The target was a DUF7884 domain-containing protein from the bacterial candidate phyla.

Target sequence: MGISAQRAVPILRRLFGHLPSGVAFRLWDGAPVTLGAGAPACTVVLHRPETFSRLVRDPSPLNFAEAYVEGDIDIEGDLFAAMRLANSIEDLRVSFVDRVRILLALVRG

Starting minibinder: MRKELRRFIENYSAEELGEIIDDFKATMDASPDYEEFAEKMRKSDSLAGRLFRELDRRNPDLAEKLVLLQLAEAEEERLRQ

Computed backbone of the complex, before any changes:
Amino acid sequence: MGISAQRAVPILRRLFGHLPSGVAFRLWDGAPVTLGAGAPACTVVLHRPETFSRLVRDPSPLNFAEAYVEGDIDIEGDLFAAMRLANSIEDLRVSFVDRVRILLALVRG
Amino acid sequence: MRKELRRFIENYSAEELGEIIDDFKATMDASPDYEEFAEKMRKSDSLAGRLFRELDRRNPDLAEKLVLLQLAEAEEERLRQ
């Protein structure tokens, strides 16, 4: 049993809510989530909660690219926008407190 | 999928792959989106352009995935330096 889509929303907001460019997600319950400051350049489709958990535990450009290649996620819209977004998360420092909060949310899920 | 992509790149030396990746990066930086990137690769006489067209001719999905994996691997290497 994986994390519910409703509980994934706060995690996505922590990771992407401060970004100047917009991104949309479609979660495994069909729910749309739009984050960031701008109009979304792409939509990241998360088919399974297990894929979400894996990617947020260890976010990296390679992990996102491999998920796309294996079909664990789909990307609608501008693929390069999605890649640039994944690269920017690696360049941004995720605070220790935020990492602890994300890990606790995944365990409780 | 990964095995099929590996088959296409295993015929290149490390130096050739480095040249291909550098061309992919430069072209991505010069392109607003993947469609413009792909158009530039289709016209290119470079080693990267020839690899891209071979995959794109067979299955554009394979070409896209190769580009993303190579750029992601390069970004991972940059971040670890």

All structures and effects on binding here are a model's predictions, presumably sensible ones, and none was measured.

## Mutant 1: M28R

M28R, in the binder's second helix, was expected to give a much weaker binder. The methionine had rested on target F80, with a backbone hydrogen bond to target R84. Arginine may have brought unwelcome positive charge near R84, but the mutant could not be placed reliably enough to tell.

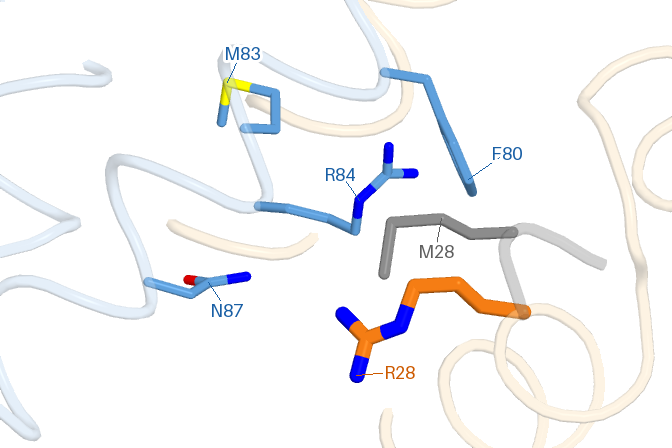
M28R near target F80, M83, R84 and N87, with the old side chain gray, the new one orange and target residues blue. Throughout, dashed lines are the polar contacts of just the one model drawn; the description keeps to bonds found in a majority of the models.

## Mutant 2: Y34L/E75N

Y34L/E75N was also expected to be a far weaker binder than the starting baseline. Binder Y34, in helix 3, had leaned on target F80, while E75, in helix 5, lay against target P61 and N87. Asparagine should have eased repulsion from target D91, yet no convincing complex emerged, and either mutation could have been responsible.

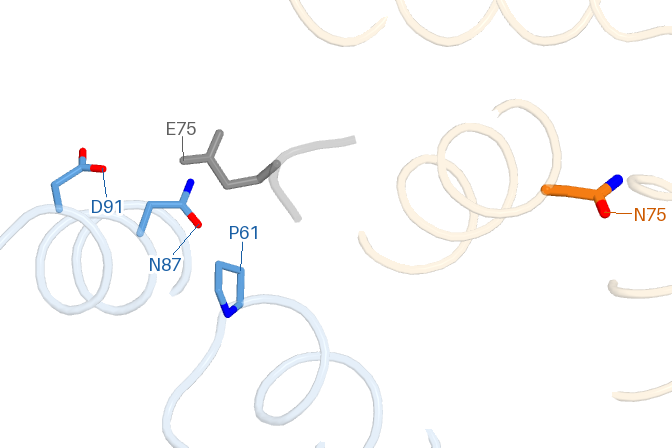
E75N laid onto the baseline pose, beside target P61, N87 and D91.

## Mutant 3: D33N

The binder loop mutation D33N left predicted binding about the same and was not kept. Aspartate and its neutral counterpart both just grazed target D78 and F80. Elsewhere, target D91 lost both a salt bridge with binder R78 and an unfavorable approach by binder E75, changes that may have cancelled.

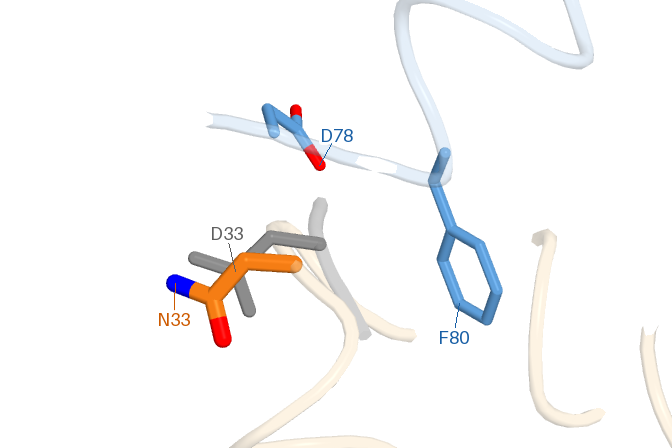
D33N with target D78 and F80.

## Mutant 4: S31T/K65R

With S31T/K65R, a much weaker binder was expected. Binder S31, in a loop, had made a backbone hydrogen bond to target R84, and K65, in helix 5, had lain across target Y68 and V69. Threonine's branch or arginine's broad tip may have fitted poorly, though the mutant's placement was too uncertain to show it.

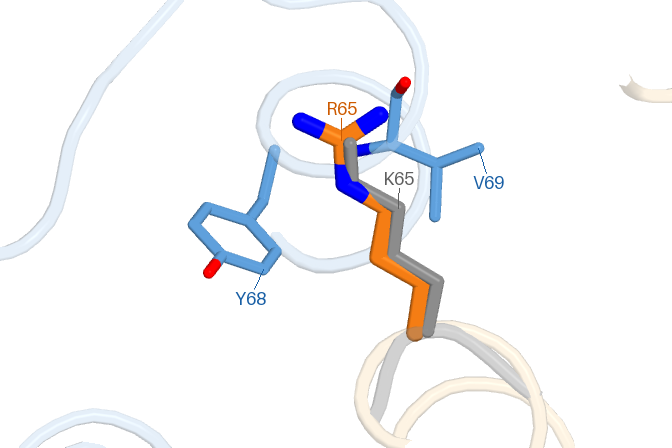
K65R superimposed on the baseline pose, with target Y68 and V69.

## Mutant 5: F37Y

F37Y, in binder helix 3, was expected to bind neither more strongly nor more weakly. The ring met target F80 with or without the hydroxyl, although the binder adopted a different pose. The starting design remained the baseline.

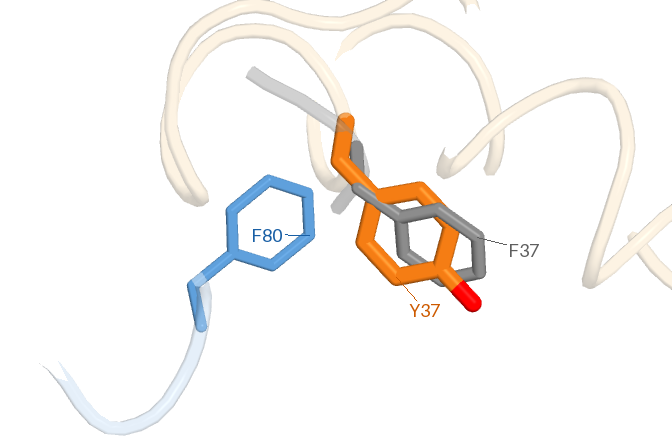
F37Y beside target F80, with the old binder laid onto the new pose.

## Mutant 6: L68F/E73L

L68F/E73L, both in binder helix 5, was expected to be a stronger binder and became the baseline. Binder L68 had reached target Y68 and L79. The larger phenylalanine kept those and added target F64, A65, I75, A82 and M83, apparently filling a hydrophobic pocket. Binder L73 settled against target L62, a nonpolar partner that the glutamate had only brushed.

Binder L5 also gained target V69, and binder Y34 gained target L79 and a backbone hydrogen bond to target D78. Losses included the salt bridge from binder R2 to target E66. The filled pocket was an attractive explanation, but neither mutation was tested alone.

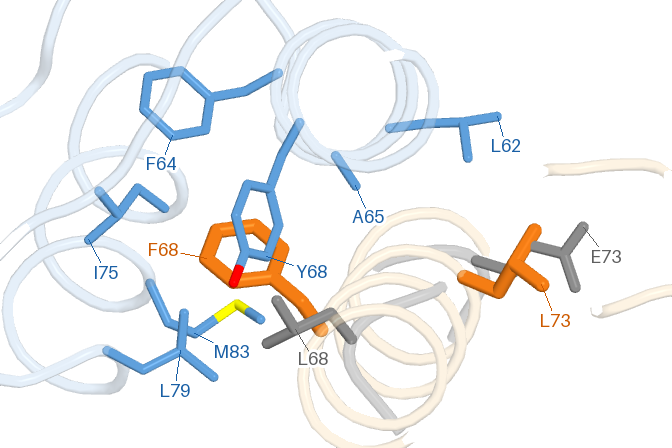
L68F/E73L among target L62, F64, A65, Y68, I75, L79 and M83.

## Mutant 7: Y34I/F37I

Against this new baseline, Y34I/F37I was expected to bind far more weakly. Both rings in binder helix 3 had contacted target F80, with Y34 also reaching target D78 and L79. No dependable pose remained, suggesting that short, branched side chains could not replace one or both aromatic faces.

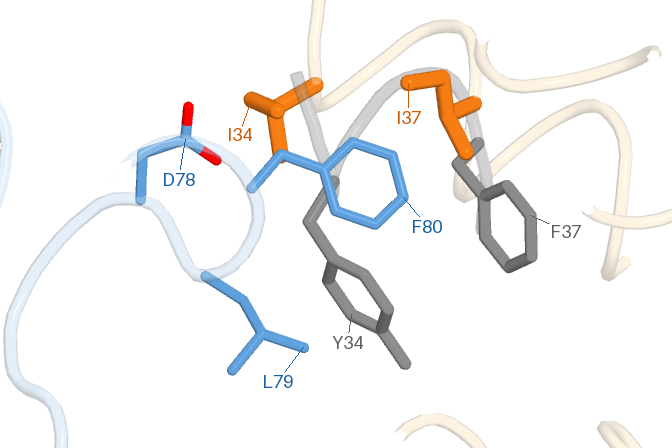
Y34I/F37I laid onto the baseline pose, near target D78, L79 and F80.

## Mutant 8: R2D/A72I

A much weaker binder was predicted for R2D/A72I. In binder helix 1, reversing the charge of R2 removed its salt bridge to target E70. In helix 5, I72 kept target P61 and added A65 and M83, but binder E75 lost P61 and binder E76 lost its hydrogen bond to target S60. The added bulk may have propped the helix away, though the charge reversal could equally have mattered.

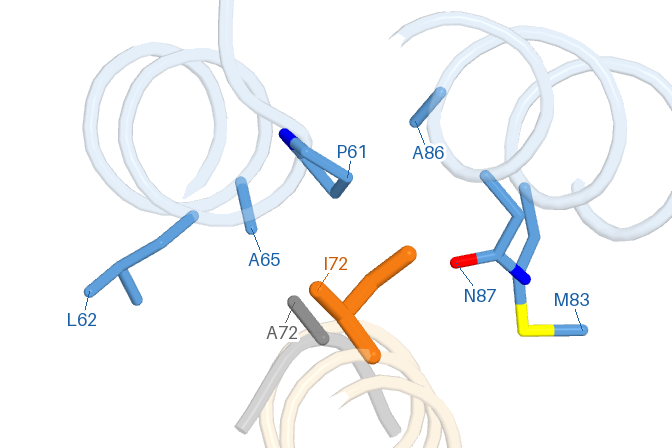
A72I with target P61, L62, A65, M83, A86 and N87.

## Mutant 9: E64D

E64D, in binder helix 5, was expected to make a stronger binder and was carried forward. The shorter acid gave up a hydrogen bond to target Y68 and only skimmed that residue and target L79, while binder R2 picked up target V69. These contacts did not readily explain the gain.

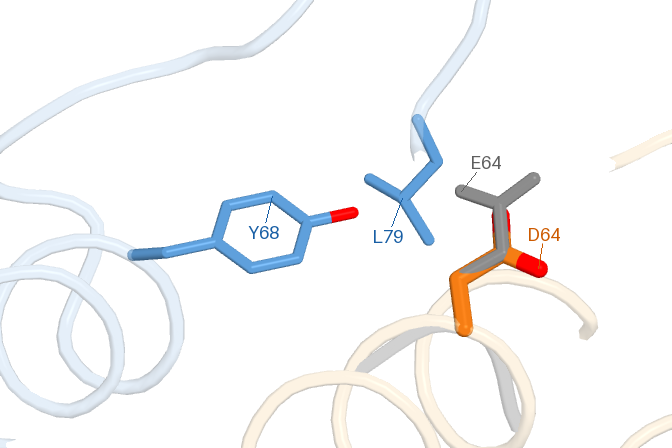
E64D beside target Y68 and L79.

## Mutant 10: V67G

V67G was expected to weaken binding greatly. Binder V67 had made only glancing contact with target M83, yet the mutant had no trustworthy pose. Glycine favors helices poorly, so it may have loosened helix 5 right beside binder F68.

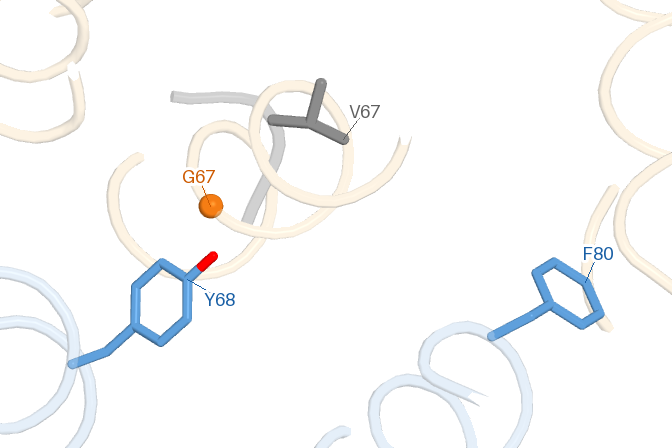
V67G with target Y68 and F80.

## Mutant 11: D33M/E76V

The prediction for D33M/E76V was a far weaker binder. Binder D33 had been peripheral, but E76, in helix 5, had hydrogen-bonded to target S60 and the backbone of target L62. A valine side chain could make neither bond, which may have outweighed relief from the nearby charge of target E90. With two mutations and no reliable complex, the cause stayed open.

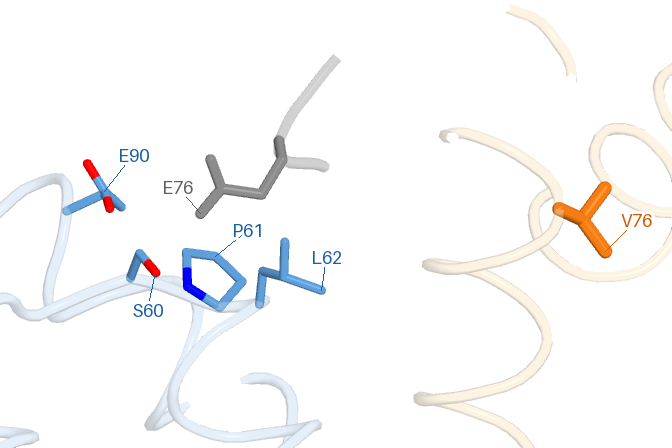
E76V overlaid on the baseline pose, with target S60, P61, L62 and E90.

## Mutant 12: L71I

L71I, in binder helix 5, was expected to be a weaker binder. Both isomers touched target M83, and binder F68 even gained target A86, so the contacts offered no explanation. Branching closer to the backbone perhaps suited the helix less well.

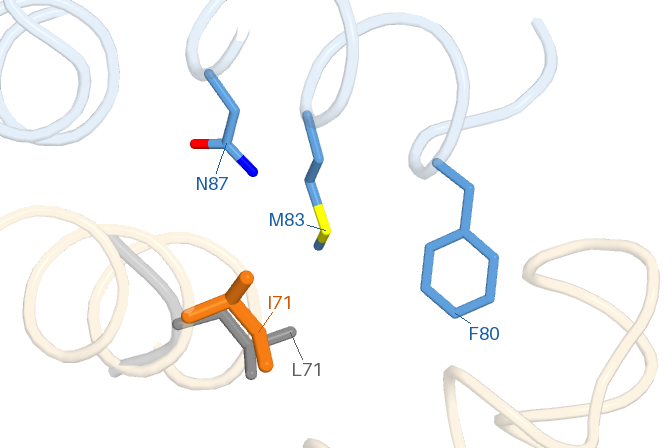
L71I near target F80, M83 and N87.

## Mutant 13: M28R/L55A

M28R/L55A was expected to bind more strongly and became the baseline. Binder R28 lay against target F80 as methionine had, while position 55, in binder helix 4, had no consistent target contact before or after. M28R alone had fared very badly in the starting design, so its effect presumably depended on L55A or on the mutations adopted since. The contacts did not reveal why the pair helped.

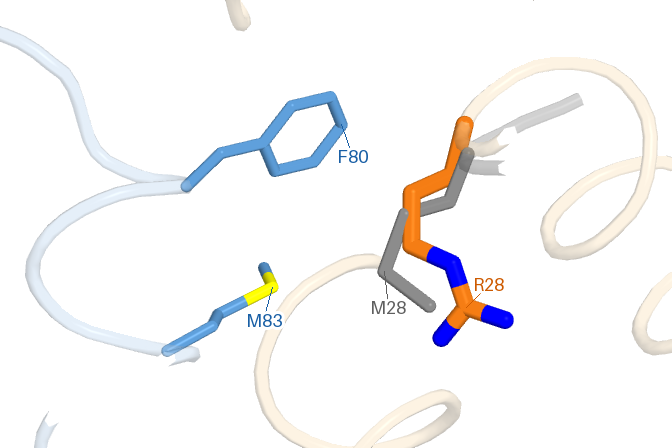
M28R beside target F80 and M83.

## Mutant 14: D33K

D33K was expected to yield a much weaker binder. Lysine lost the binder loop's light touch on target D78 and F80, the pose shifted, and binder Y34 lost its backbone hydrogen bond to D78. Since asparagine had been tolerated, the loop may have needed a short polar residue for its shape more than a negative charge.

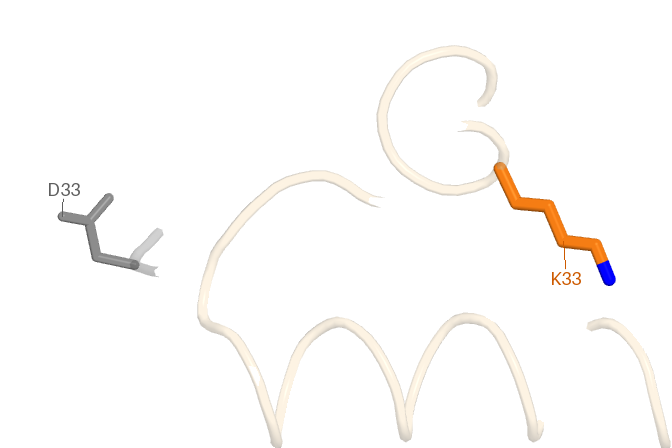
D33K, with the old binder laid onto the new pose.

## Mutant 15: E76Q

For E76Q, expected binding was essentially unchanged, and the baseline stood. Binder Q76 still rested on target L62 and hydrogen-bonded to its backbone. It lost the bond to target S60 but also the repulsion from target E90, plausibly an even trade.

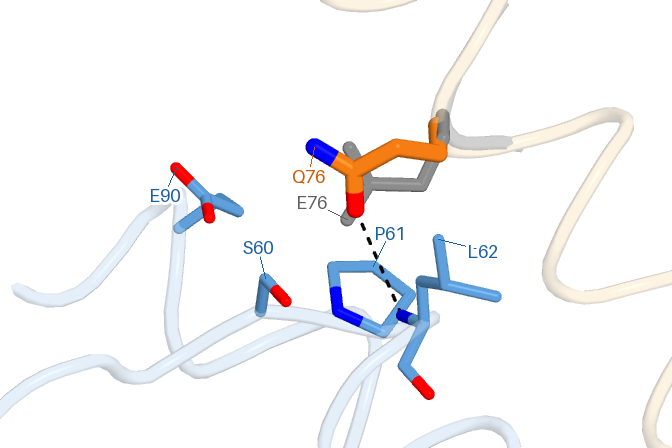
E76Q with target S60, P61, L62 and E90.

## Mutant 16: D33M/Y34V

D33M/Y34V was expected to be a far weaker binder, and its position on the target was unresolved. Valine probably could not cover target L79 and F80 as binder Y34 had, although methionine may also have disturbed the adjoining binder loop.

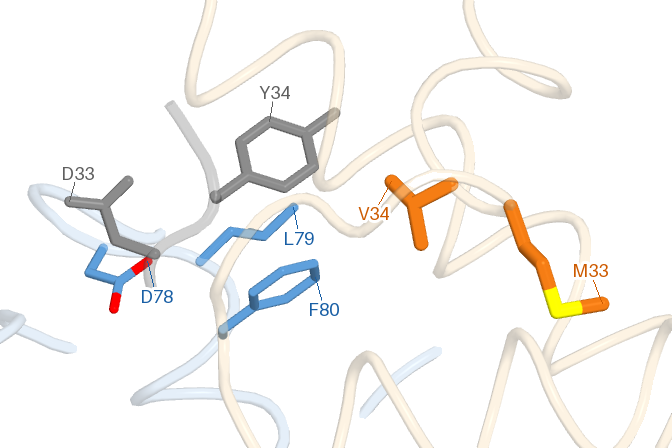
D33M/Y34V laid onto the baseline pose, near target D78, L79 and F80.

## Mutant 17: F68L/E76Y

Much weaker binding was expected from F68L/E76Y, which had no credible pose. Restoring leucine at binder position 68 presumably underfilled the pocket around target F64, I75 and A82. Tyrosine may also have been too bulky for the site that binder E76 had occupied by target S60 and L62, and the two effects could not be separated.

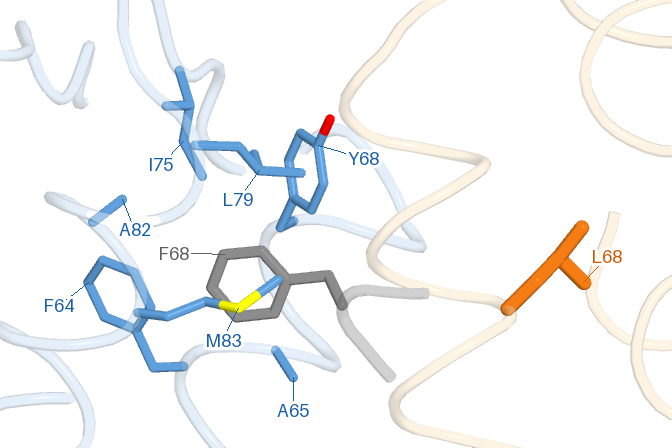
F68L superimposed on the baseline pose, among target F64, A65, Y68, I75, L79, A82 and M83.

## Mutant 18: L79I

L79I, near the end of binder helix 5, was expected to bind about as well as the baseline and was not adopted. Either side chain sat against target P61 and E90, suggesting that this spot was indifferent to the position of the branch.

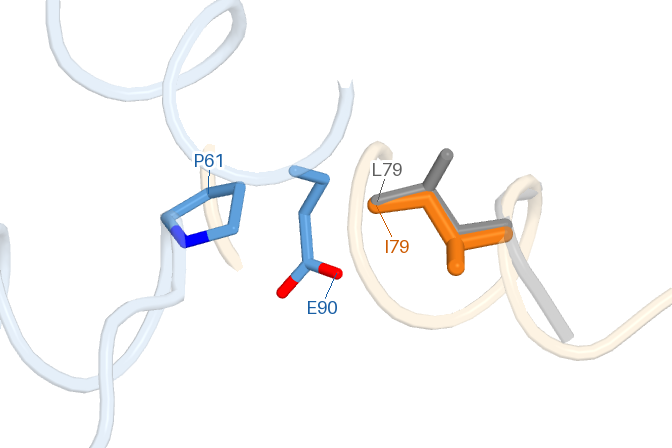
Binder mutation L79I beside target P61 and E90.

## What the predictions favored

The best design carried M28R/L55A/E64D/L68F/E73L and was expected to be a much stronger binder than the start.

Final sequence: MRKELRRFIENYSAEELGEIIDDFKATRDASPDYEEFAEKMRKSDSLAGRLFREADRRNPDLADKLVFLQLALAEEERLRQ

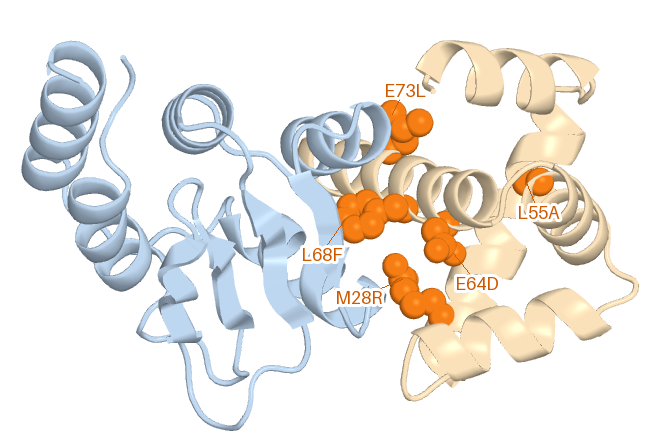
The final complex, with the target pale blue, the binder pale orange and side chains that differ from the start as orange spheres.

The predictions favored a hydrophobic face on binder helix 5, with phenylalanine at 68 in the pocket around target F64, Y68 and M83, and leucines at 71 and 73 against target M83 and L62. Binder K65 covered target Y68 and V69, and position 76 suited glutamate or glutamine, either able to hydrogen-bond to the target backbone at L62. Around target F80, the preference appeared to be for aromatic rings at binder positions 34 and 37. At the margins, binder position 33 suited a short polar residue, and 64 did better with aspartate than glutamate.

The predictions argued against glycine at binder position 67, isoleucine at 71 and lysine at 33, and accepted arginine at 28 only alongside other mutations. Less certainly, because the evidence came from paired mutations, they disfavored removing the interface's aromatic rings, enlarging binder A72, reversing the charge of binder R2, or putting valine or tyrosine at 76.